# Substitutions in a nanobody against a Brucella DUF736 protein

The target is a DUF736 domain-containing protein from Brucella cytisi, possibly just one domain of it.

Target sequence: MAIIGSFSTNGNLISGAVRTLTVSMKARLLPIERTSRGAPDFRVMAGMAEVGAAWSSISNDGEHYISVKLDDPSFNAPINAALWPSETEGDYDLVWNRTKRDT

Starting nanobody (both chains are numbered sequentially): QVQLVQSGGGLVQAGGSLRLSCAASVRGLNVVRFGWYRQAPGKQRELVADIISDGGASYADSGKGRFTISRDNAKNTVYLQMNRLKPEDTAVYYCHALAIGPRIASAWGQGTQVTVSS

Backbone model:
């Protein structure tokens, strides 16, 4: 797995940056209203561009995290990652896993 | 930390109305989304209506046109106005809140029974 970003909470906003070999962007998670249980909790924005969606979730250990899918025509493939709390309260690491299992 | 307390359920005849309330107790957090869900016996919990902090709202087909979600941000309270109730609306209704501040947190309300008799 790899850390591909760093985010933090500030008031009502979750914002940060994503950095991979080919992606370097500041991003914000904006809450959106949903029509069904499976709909995203957030839209992911880089400036004016919608670059993904995110879902809030709770792990088996009771830890709150956010599942993130980044998907934009400029990407070779969608990036699936998760925001996990870091050691500092209010900070989150964007974690990418080469397999589909979290470890 | 988020705690939710619900009120306003009960028994009503078909065609009647009920208003559900759900008050959030938050400490250092802002509730960015409330949702109303329902669960009938033997069925999965389903979304009924959803509202974000700016007042943007959306509805599942089951209650569209009959149900209205609203929120009072000053009181951290969400409401569900249910009109023209049908026996099919009988379920336990739950509110859910997603809050953001020093941490991200969510919680469910305790549930309130809505029973619609024919």
């Amino acid at each position: 797995m790899a850390i591909i970003g760093s985010f933090s909470t500030n008031g009502n906003l979750i914002s940060g940056a994503v950095r991979t070999l080919t992606v370097s962007m500041k991003a914000r998670l904006l809450p959106i209203e949903r029509t069904s249980r499976g709909a995203p909790d957030f839209r992911v924005m880089a400036g004016m561009a919608e670059v993904g969606a995110a879902w809030s979730s709770i792990s088996n250990d009771g830890e709150h995290y956010i599942s993130v899918k980044l998907d934009d025509p400029s990407f070779n493939a969608p990036i699936n990652a998760a925001l996990w709390p870091s050691e500092t309260e209010g900070d989150y690491d964007l974690v990418w896993n080469r397999t589909k299992r979290d470890t | 930390q988020v705690q939710l307390v619900q009120s306003g359920g009960g028994l009503v005849q078909a065609g009647g109305s009920l208003r559900l309330s759900c008050a959030a107790s938050v400490r250092g957090l802002n509730v960015v989304r409330f949702g109303w869900y329902r669960q009938a016996p033997g069925k999965q919990r389903e979304l009924v209506a959803d509202i974000i902090s700016d007042g943007g709202a959306s509805y599942a087909d089951s209650g569209k046109g009959r149900f209205t979600i609203s929120r009072d941000n000053a009181k951290n309270t969400v409401y569900l106005q249910m009109n023209r109730l049908k026996p099919e609306d009988t379920a336990v209704y739950y509110c859910h809140a997603l809050a953001i501040g020093p941490r991200i947190a969510s919680a469910w309300g305790q549930g309130t029974q809505v029973t619609v008799s024919s």

All structures and binding effects here are computed rather than measured, and may be mistaken.

Round 1. The nanobody receives p.Asp50His and p.Gly56Val in CDR2. Asp50 lies against target Glu33 and Arg34, forming a salt bridge and a backbone hydrogen bond with the arginine, while Gly56 only grazes Glu33. Predicted binding is greatly reduced, so the starting design remains the running best. No reliable binding pose emerges. Histidine cannot supply the negative charge that pairs with Arg34, a likely cause, though the valine may contribute.

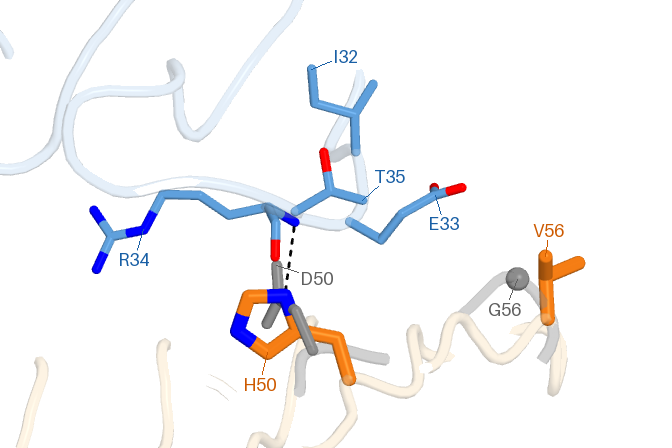
p.Asp50His and p.Gly56Val beside target Glu33 and Arg34, with old side chains gray, new ones orange and target residues blue. These views use one predicted model apiece and draw its polar contacts as dashes; the description keeps to bonds found in a majority of the models.

Round 2. Next come p.Ser58Arg in CDR2, and p.Leu98Val and p.Ser106Thr in CDR3. Ser58 touches target Glu33 and hydrogen-bonds to the Arg34 backbone, Leu98 rests on target Phe42, and Ser106 brushes target Ile58 and His64. The variant is a much poorer predicted binder and is dropped. Its placement is uncertain. Arginine may crowd the target loop, or the shorter valine may fall short of Phe42.

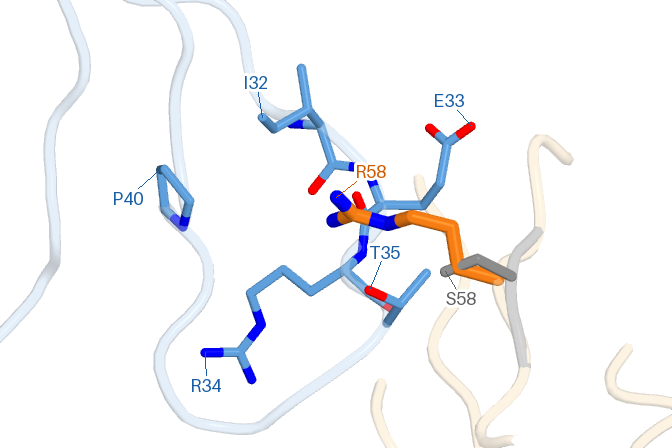
p.Ser58Arg near target Glu33, Arg34 and Thr35, overlaid on the earlier pose.

Round 3. This round pairs p.Ile52Leu with p.Gly56Glu. CDR2's Ile52 sits against target Pro31, Ile32 and Glu33, with Gly56 at the edge of Glu33. The pair is predicted to destabilize the complex and is not kept. Leu52 retains the same partners, but Glu56 brings a negative charge close to Glu33, and the nanobody's Asp50 loses its salt bridge. Repulsion is a plausible explanation, as is leucine's different shape.

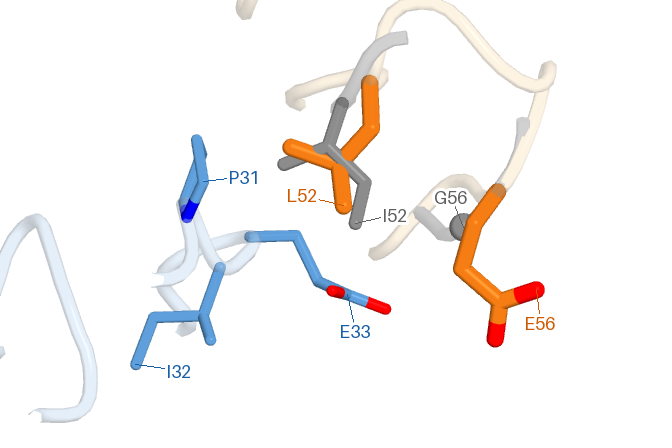
p.Ile52Leu and p.Gly56Glu with target Pro31, Ile32 and Glu33.

Round 4. The substitutions are p.Ser58Ala and p.Gly101Ala. Ser58 hydrogen-bonds to the backbone of target Arg34, and the Gly101 backbone in CDR3 bonds to target Thr9. Predicted binding is improved, and this variant becomes the running best. Both bonds disappear, though Ala58 still meets Glu33. Elsewhere, nanobody Asn30 bonds to the target Gly11 backbone, nanobody Arg33 packs against target Arg34, and Leu98 reaches target Asp41. Alanine may restrain CDR3 better than glycine, or the interface may simply settle more favorably.

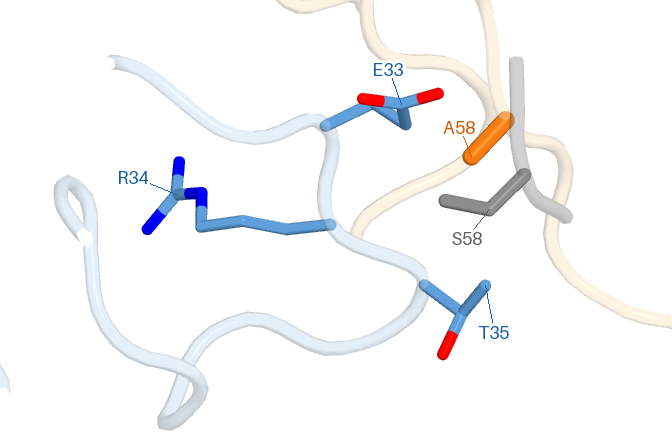
p.Ser58Ala beside target Glu33, Arg34 and Thr35.

Round 5. Charged positions change with p.Arg33Ala and p.Asp50Lys. Arg33 in CDR1 forms a salt bridge with target Asp41 and hydrogen bonds to the backbone of Ile32 and Asp41, while Asp50 pairs with target Arg34. The variant is predicted to bind far more weakly and is discarded. No dependable pose is found, probably because neither salt bridge can form and lysine would repel Arg34.

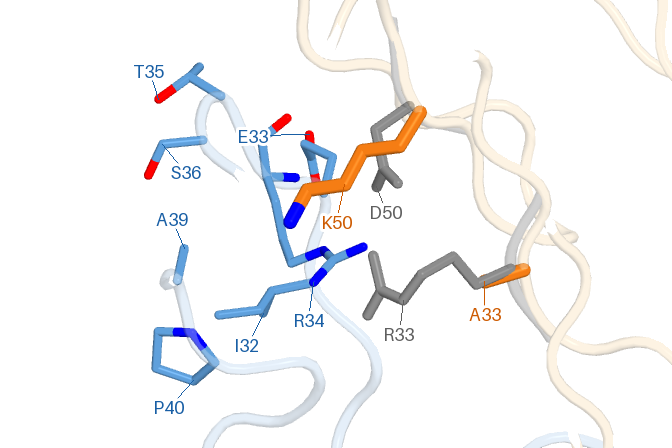
p.Arg33Ala and p.Asp50Lys near target Ile32, Arg34 and Pro40, overlaid on the earlier pose.

Round 6. Here p.Asp54Gly accompanies p.Leu98Phe. Asp54 in CDR2 has no lasting target contact, whereas Leu98 nestles among target Asp41, Phe42 and Ser56. Predicted binding is sharply reduced, leaving the round 4 design in place. Phe98 keeps Phe42 and Ser56 but loses Asp41, and nanobody Pro102 loses its backbone bond to target Gly90. The rigid ring may displace CDR3, although glycine could also loosen CDR2.

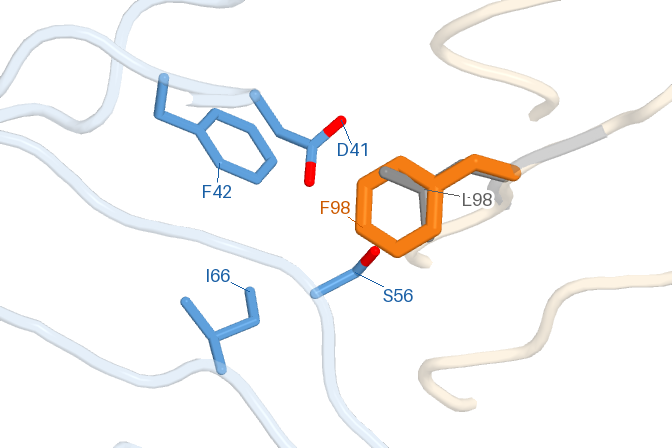
p.Leu98Phe among target Asp41, Phe42, Ser56 and Ile66.

Round 7. This variant combines p.Ala58Ser, p.Leu98Phe and p.Ser106Ala. Ala58 contacts target Glu33, Leu98 lies by target Phe42, and Ser106 skims target Ile58 and His64. Together they are predicted to destabilize the complex severely, and none is retained. The pose is unresolved. Phenylalanine's bulk is again a suspect, but so is undoing part of round 4.

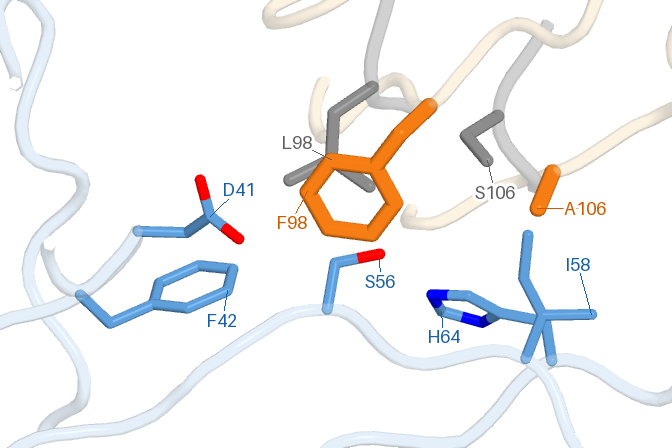
p.Leu98Phe and p.Ser106Ala near target Phe42, Ile58 and His64.

Round 8. Each CDR changes, through p.Arg33His, p.Ile52His and p.Arg103Tyr. Arg33 pairs with target Asp41, Ile52 covers target Pro31 to Glu33, and Arg103 lightly touches target Pro85 and Tyr92. The result is a far poorer predicted binder and is set aside. It has no trustworthy pose. Histidine is shorter than arginine and mostly neutral, so it probably cannot sustain the salt bridge, and it may also suit position 52 poorly.

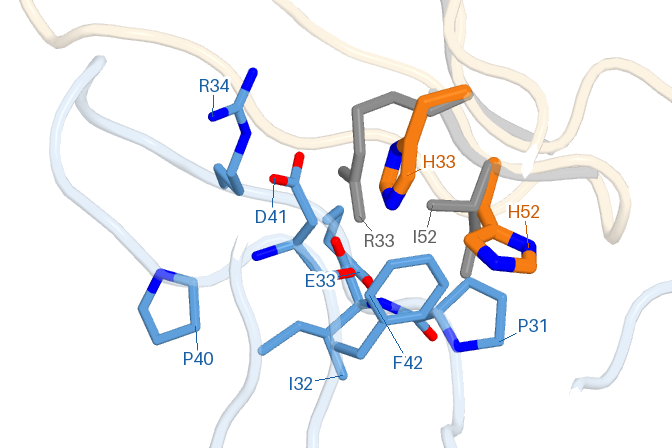
p.Arg33His and p.Ile52His near target Pro31, Ile32 and Asp41, overlaid on the earlier pose.

Round 9. The next set is p.Ile52Thr, p.Ala101Gly and p.Ser106Gly. Ile52 presses on target Pro31 to Glu33, while Ala101 grazes target Thr9 and Ser106 grazes target Ile58 and His64. Predicted binding is greatly reduced, and the running best stands. The variant cannot be placed with confidence. Threonine offers less nonpolar surface, and the added glycines may leave CDR3 too flexible.

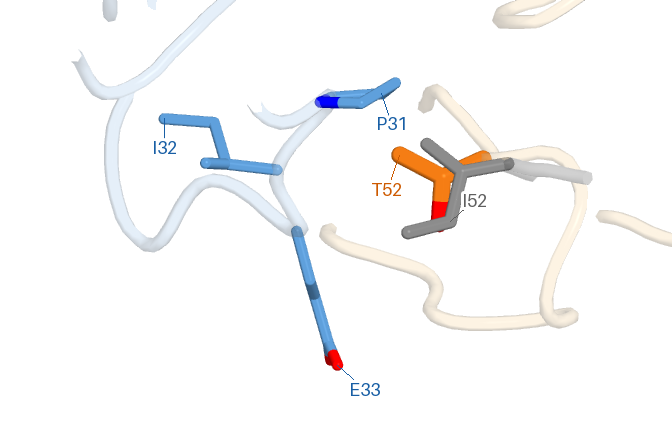
p.Ile52Thr against target Pro31, Ile32 and Glu33.

Round 10. The nanobody takes p.Asn30Thr in CDR1 and p.Ala57His in CDR2. Asn30 hydrogen-bonds to target Asn12 and the Gly11 backbone, and Ala57 has only a glancing contact with target Glu33. This variant is predicted to bind more tightly and takes over as the running best. Thr30 packs against Asn12 without those bonds, and His57 remains peripheral. Several other contacts fade, including the bond from Pro102 to target Gly90, so the contacts do not explain the gain.

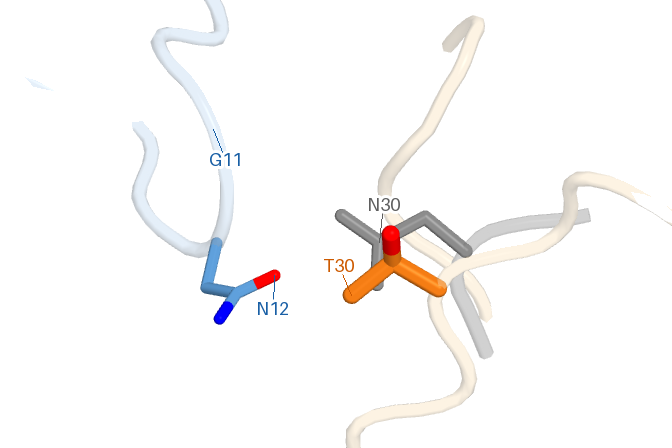
p.Asn30Thr beside target Gly11 and Asn12.

Round 11. Two isoleucines change, through p.Ile52Phe and p.Ile104Val. Ile52 rests on target Pro31 to Glu33. Ile104 in CDR3 packs against target His64, Ile66 and Tyr92, and its backbone bonds to Tyr92. The variant is predicted to bind much more weakly and is not carried forward. No convincing pose results. Phenylalanine could be too large for its site, or valine could leave a gap.

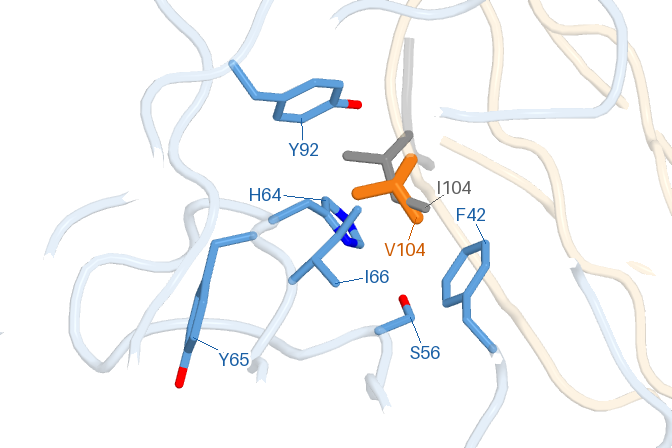
p.Ile104Val near target His64, Tyr65, Ile66 and Tyr92.

Round 12. This round applies p.Asp54Ser, p.Arg103Lys and p.Ile104Val. Asp54 has no steady partner, Arg103 just reaches target Tyr92, and Ile104 sits among target His64, Ile66 and Tyr92. The combination is predicted to stabilize the complex and becomes the running best. Ser54 stays free, Lys103 rests on target Pro85, and Val104 adds Tyr65 and Pro85 to its partners. Nanobody Val32 gains target Asn12 and Phe42, and Ser53 also meets Asn12. Smaller side chains may allow closer seating, though none can be credited alone. Valine's acceptance here points to Phe52 as the likelier problem in round 11.

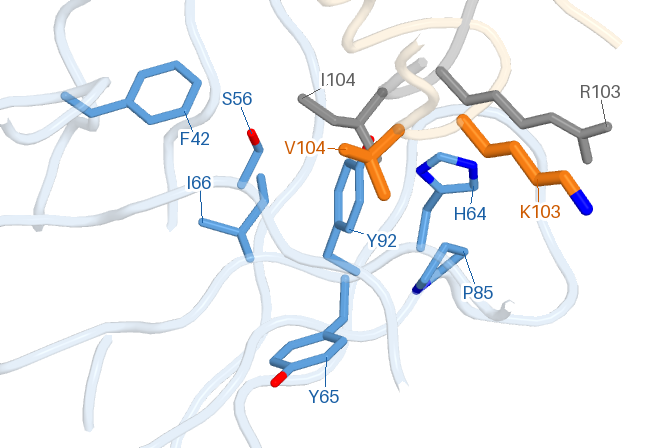
p.Ile104Val and p.Arg103Lys with target His64, Tyr65, Ile66, Pro85 and Tyr92.

Round 13. The substitutions p.Ala58Ser and p.Ala101Gly restore the starting residues at these positions. Ala58 now skims target Glu33 to Thr35, and Ala101 packs against target Thr9. Predicted binding is heavily reduced, so both alanines stay. The hydrogen bonds to target Arg34 and Thr9 return, but Asp50 loses its salt bridge, Val32 leaves target Phe42, and Ser53 leaves target Asn12. As round 4 suggests, these bonds may come at the expense of the wider fit.

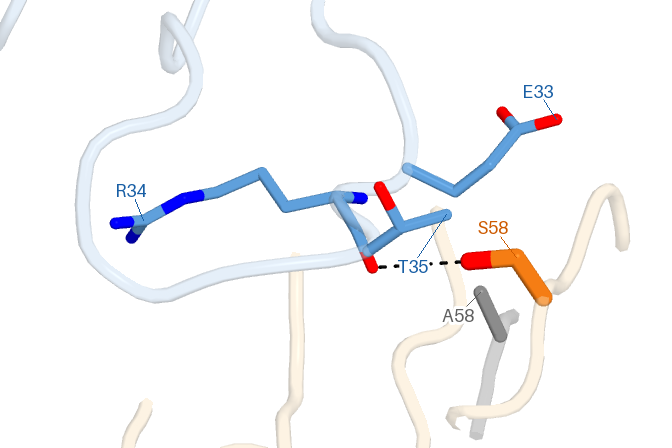
p.Ala58Ser beside target Glu33, Arg34 and Thr35.

Round 14. Now p.Ala58Arg joins p.Lys103Phe. Ala58 borders target Glu33 to Thr35, and Lys103 leans on target Pro85. This is a much poorer predicted binder, and the round 12 design stays. Arg58 contacts Glu33 and Thr35, and Phe103 spreads over Pro85 and target Glu89 to Tyr92. However, nanobody Val32 loses target Asn12 and Phe42. The larger side chains may gain local contacts while prying CDR1 away.

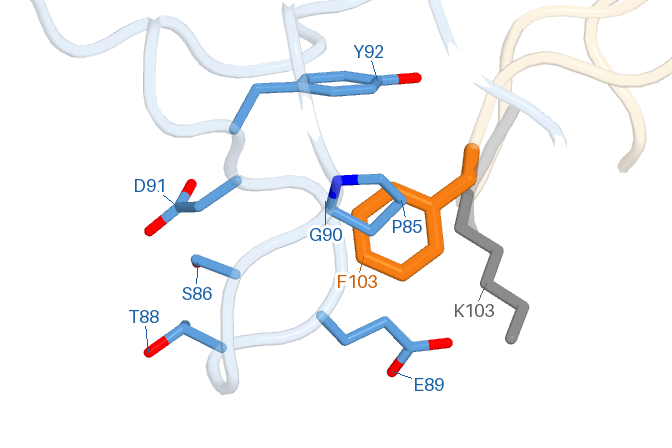
p.Lys103Phe near target Pro85, Glu89, Gly90, Asp91 and Tyr92.

Round 15. The variant carries p.Ala58Asn, p.Leu98Phe and p.Val104Ile. Ala58 lies near target Glu33, Leu98 contacts target Asp41, Phe42 and Ser56, and Val104 fits between target His64 to Ile66, Pro85 and Tyr92. The set is predicted to destabilize the complex greatly and is dropped. Its pose is undetermined. Every side chain grows, which suggests crowding, and Phe98 again accompanies a large loss.

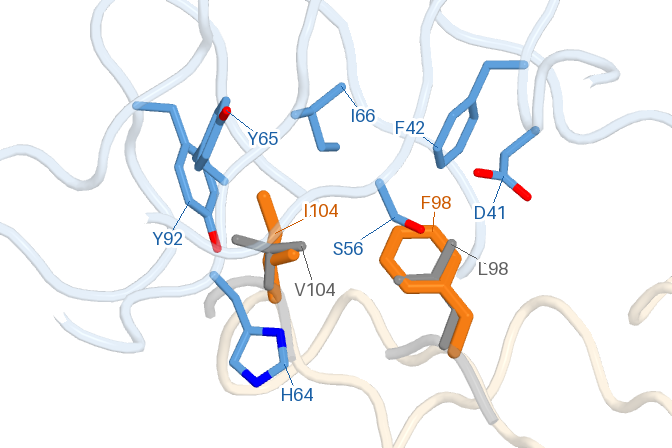
p.Val104Ile and p.Leu98Phe near target Phe42, Ser56, His64, Ile66 and Tyr92.

Round 16. Next are p.His57Ala and p.Lys103Glu. His57 brushes target Glu33, and Lys103 rests on target Pro85. Predicted binding is steeply reduced, and neither is kept. No reliable pose is available. Glutamate could be repelled by the nearby target Glu89 and Asp91, or histidine may matter more than its faint contact implies.

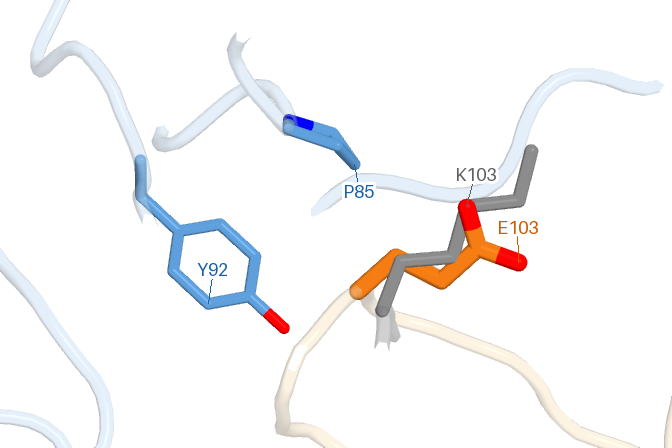
p.Lys103Glu near target Pro85 and Tyr92, overlaid on the earlier pose.

Round 17. CDR2 receives p.Ile52Pro and p.Gly56Arg. Ile52 covers target Pro31 to Glu33, and Gly56 grazes Glu33. The variant is predicted to bind far more weakly, leaving the running best as it is. Pro52 loses Pro31, Arg56 finds no steady partner despite the nearby acid, and Asp50's salt bridge breaks. Introducing proline or removing glycine may distort the loop.

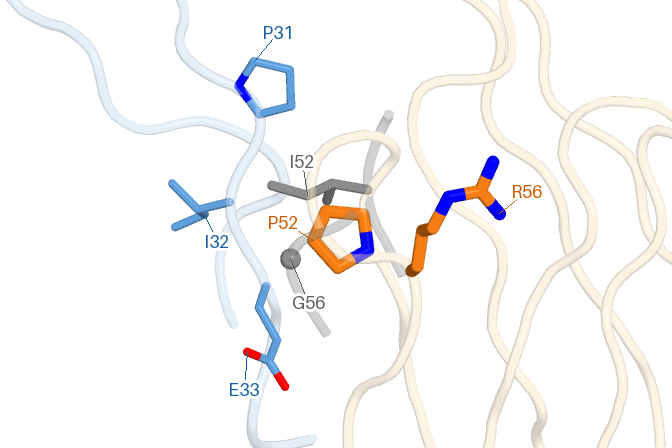
p.Ile52Pro and p.Gly56Arg with target Pro31, Ile32 and Glu33.

Round 18. This round combines p.Arg33Tyr and p.Ser53Glu. Arg33 holds target Asp41 and the Ile32 backbone, and Ser53 in CDR2 touches target Asn12. The outcome is a far poorer predicted binder, which is discarded. Its position on the target is uncertain. Tyrosine cannot form the salt bridge, and glutamate may be too long to sit beside Asn12.

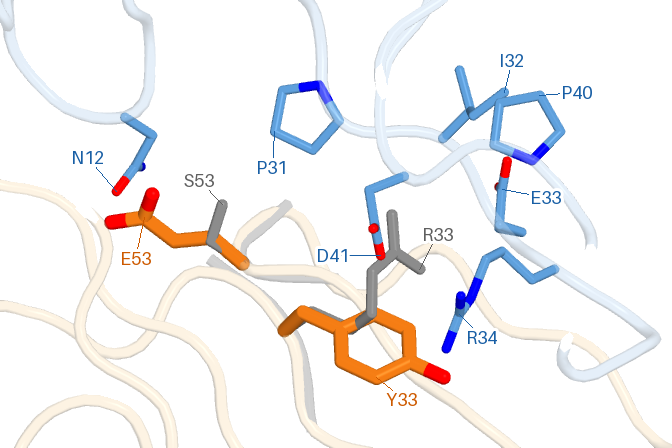
p.Arg33Tyr and p.Ser53Glu near target Asn12, Ile32 and Asp41, overlaid on the earlier pose.

The best design overall comes from round 12 and carries p.Asn30Thr, p.Asp54Ser, p.Ala57His, p.Ser58Ala, p.Gly101Ala, p.Arg103Lys and p.Ile104Val. It is a far better predicted binder than the start, with a confidently modelled interface.

Final nanobody: QVQLVQSGGGLVQAGGSLRLSCAASVRGLTVVRFGWYRQAPGKQRELVADIISSGGHAYADSGKGRFTISRDNAKNTVYLQMNRLKPEDTAVYYCHALAIAPKVASAWGQGTQVTVSS

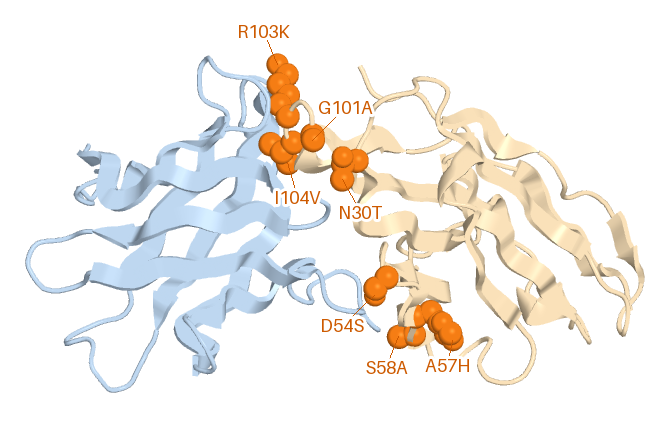
The final complex, with the target pale blue, the nanobody pale orange and side chains that differ from the start as orange spheres.

The predictions favor a nanobody that keeps its complementary charges, with Arg33 facing target Asp41 and Asp50 facing target Arg34. Framework residues Tyr37 and Leu47 also hold the target loop around Arg34. Moderately sized aliphatic side chains supply much of the packing: Ile52 on target Pro31 to Glu33, Val32, Leu98 and Ile100 around target Phe42, and Val104 between target Ile66 and Tyr92.

At the margins, the predictions favor the alanine pair at nanobody positions 58 and 101, Thr30 together with His57, and Lys103 on target Pro85. They disfavor variants that replace Arg33, Asp50, Ile52 or Gly56, enlarge position 58, or put phenylalanine at 98 and an aromatic or acidic residue at 103. Since the substitutions all come in groups, these individual preferences are inferences. Overall, this target appears to reward intact salt bridges and a compact fit more than extra bulk or added hydrogen bonds.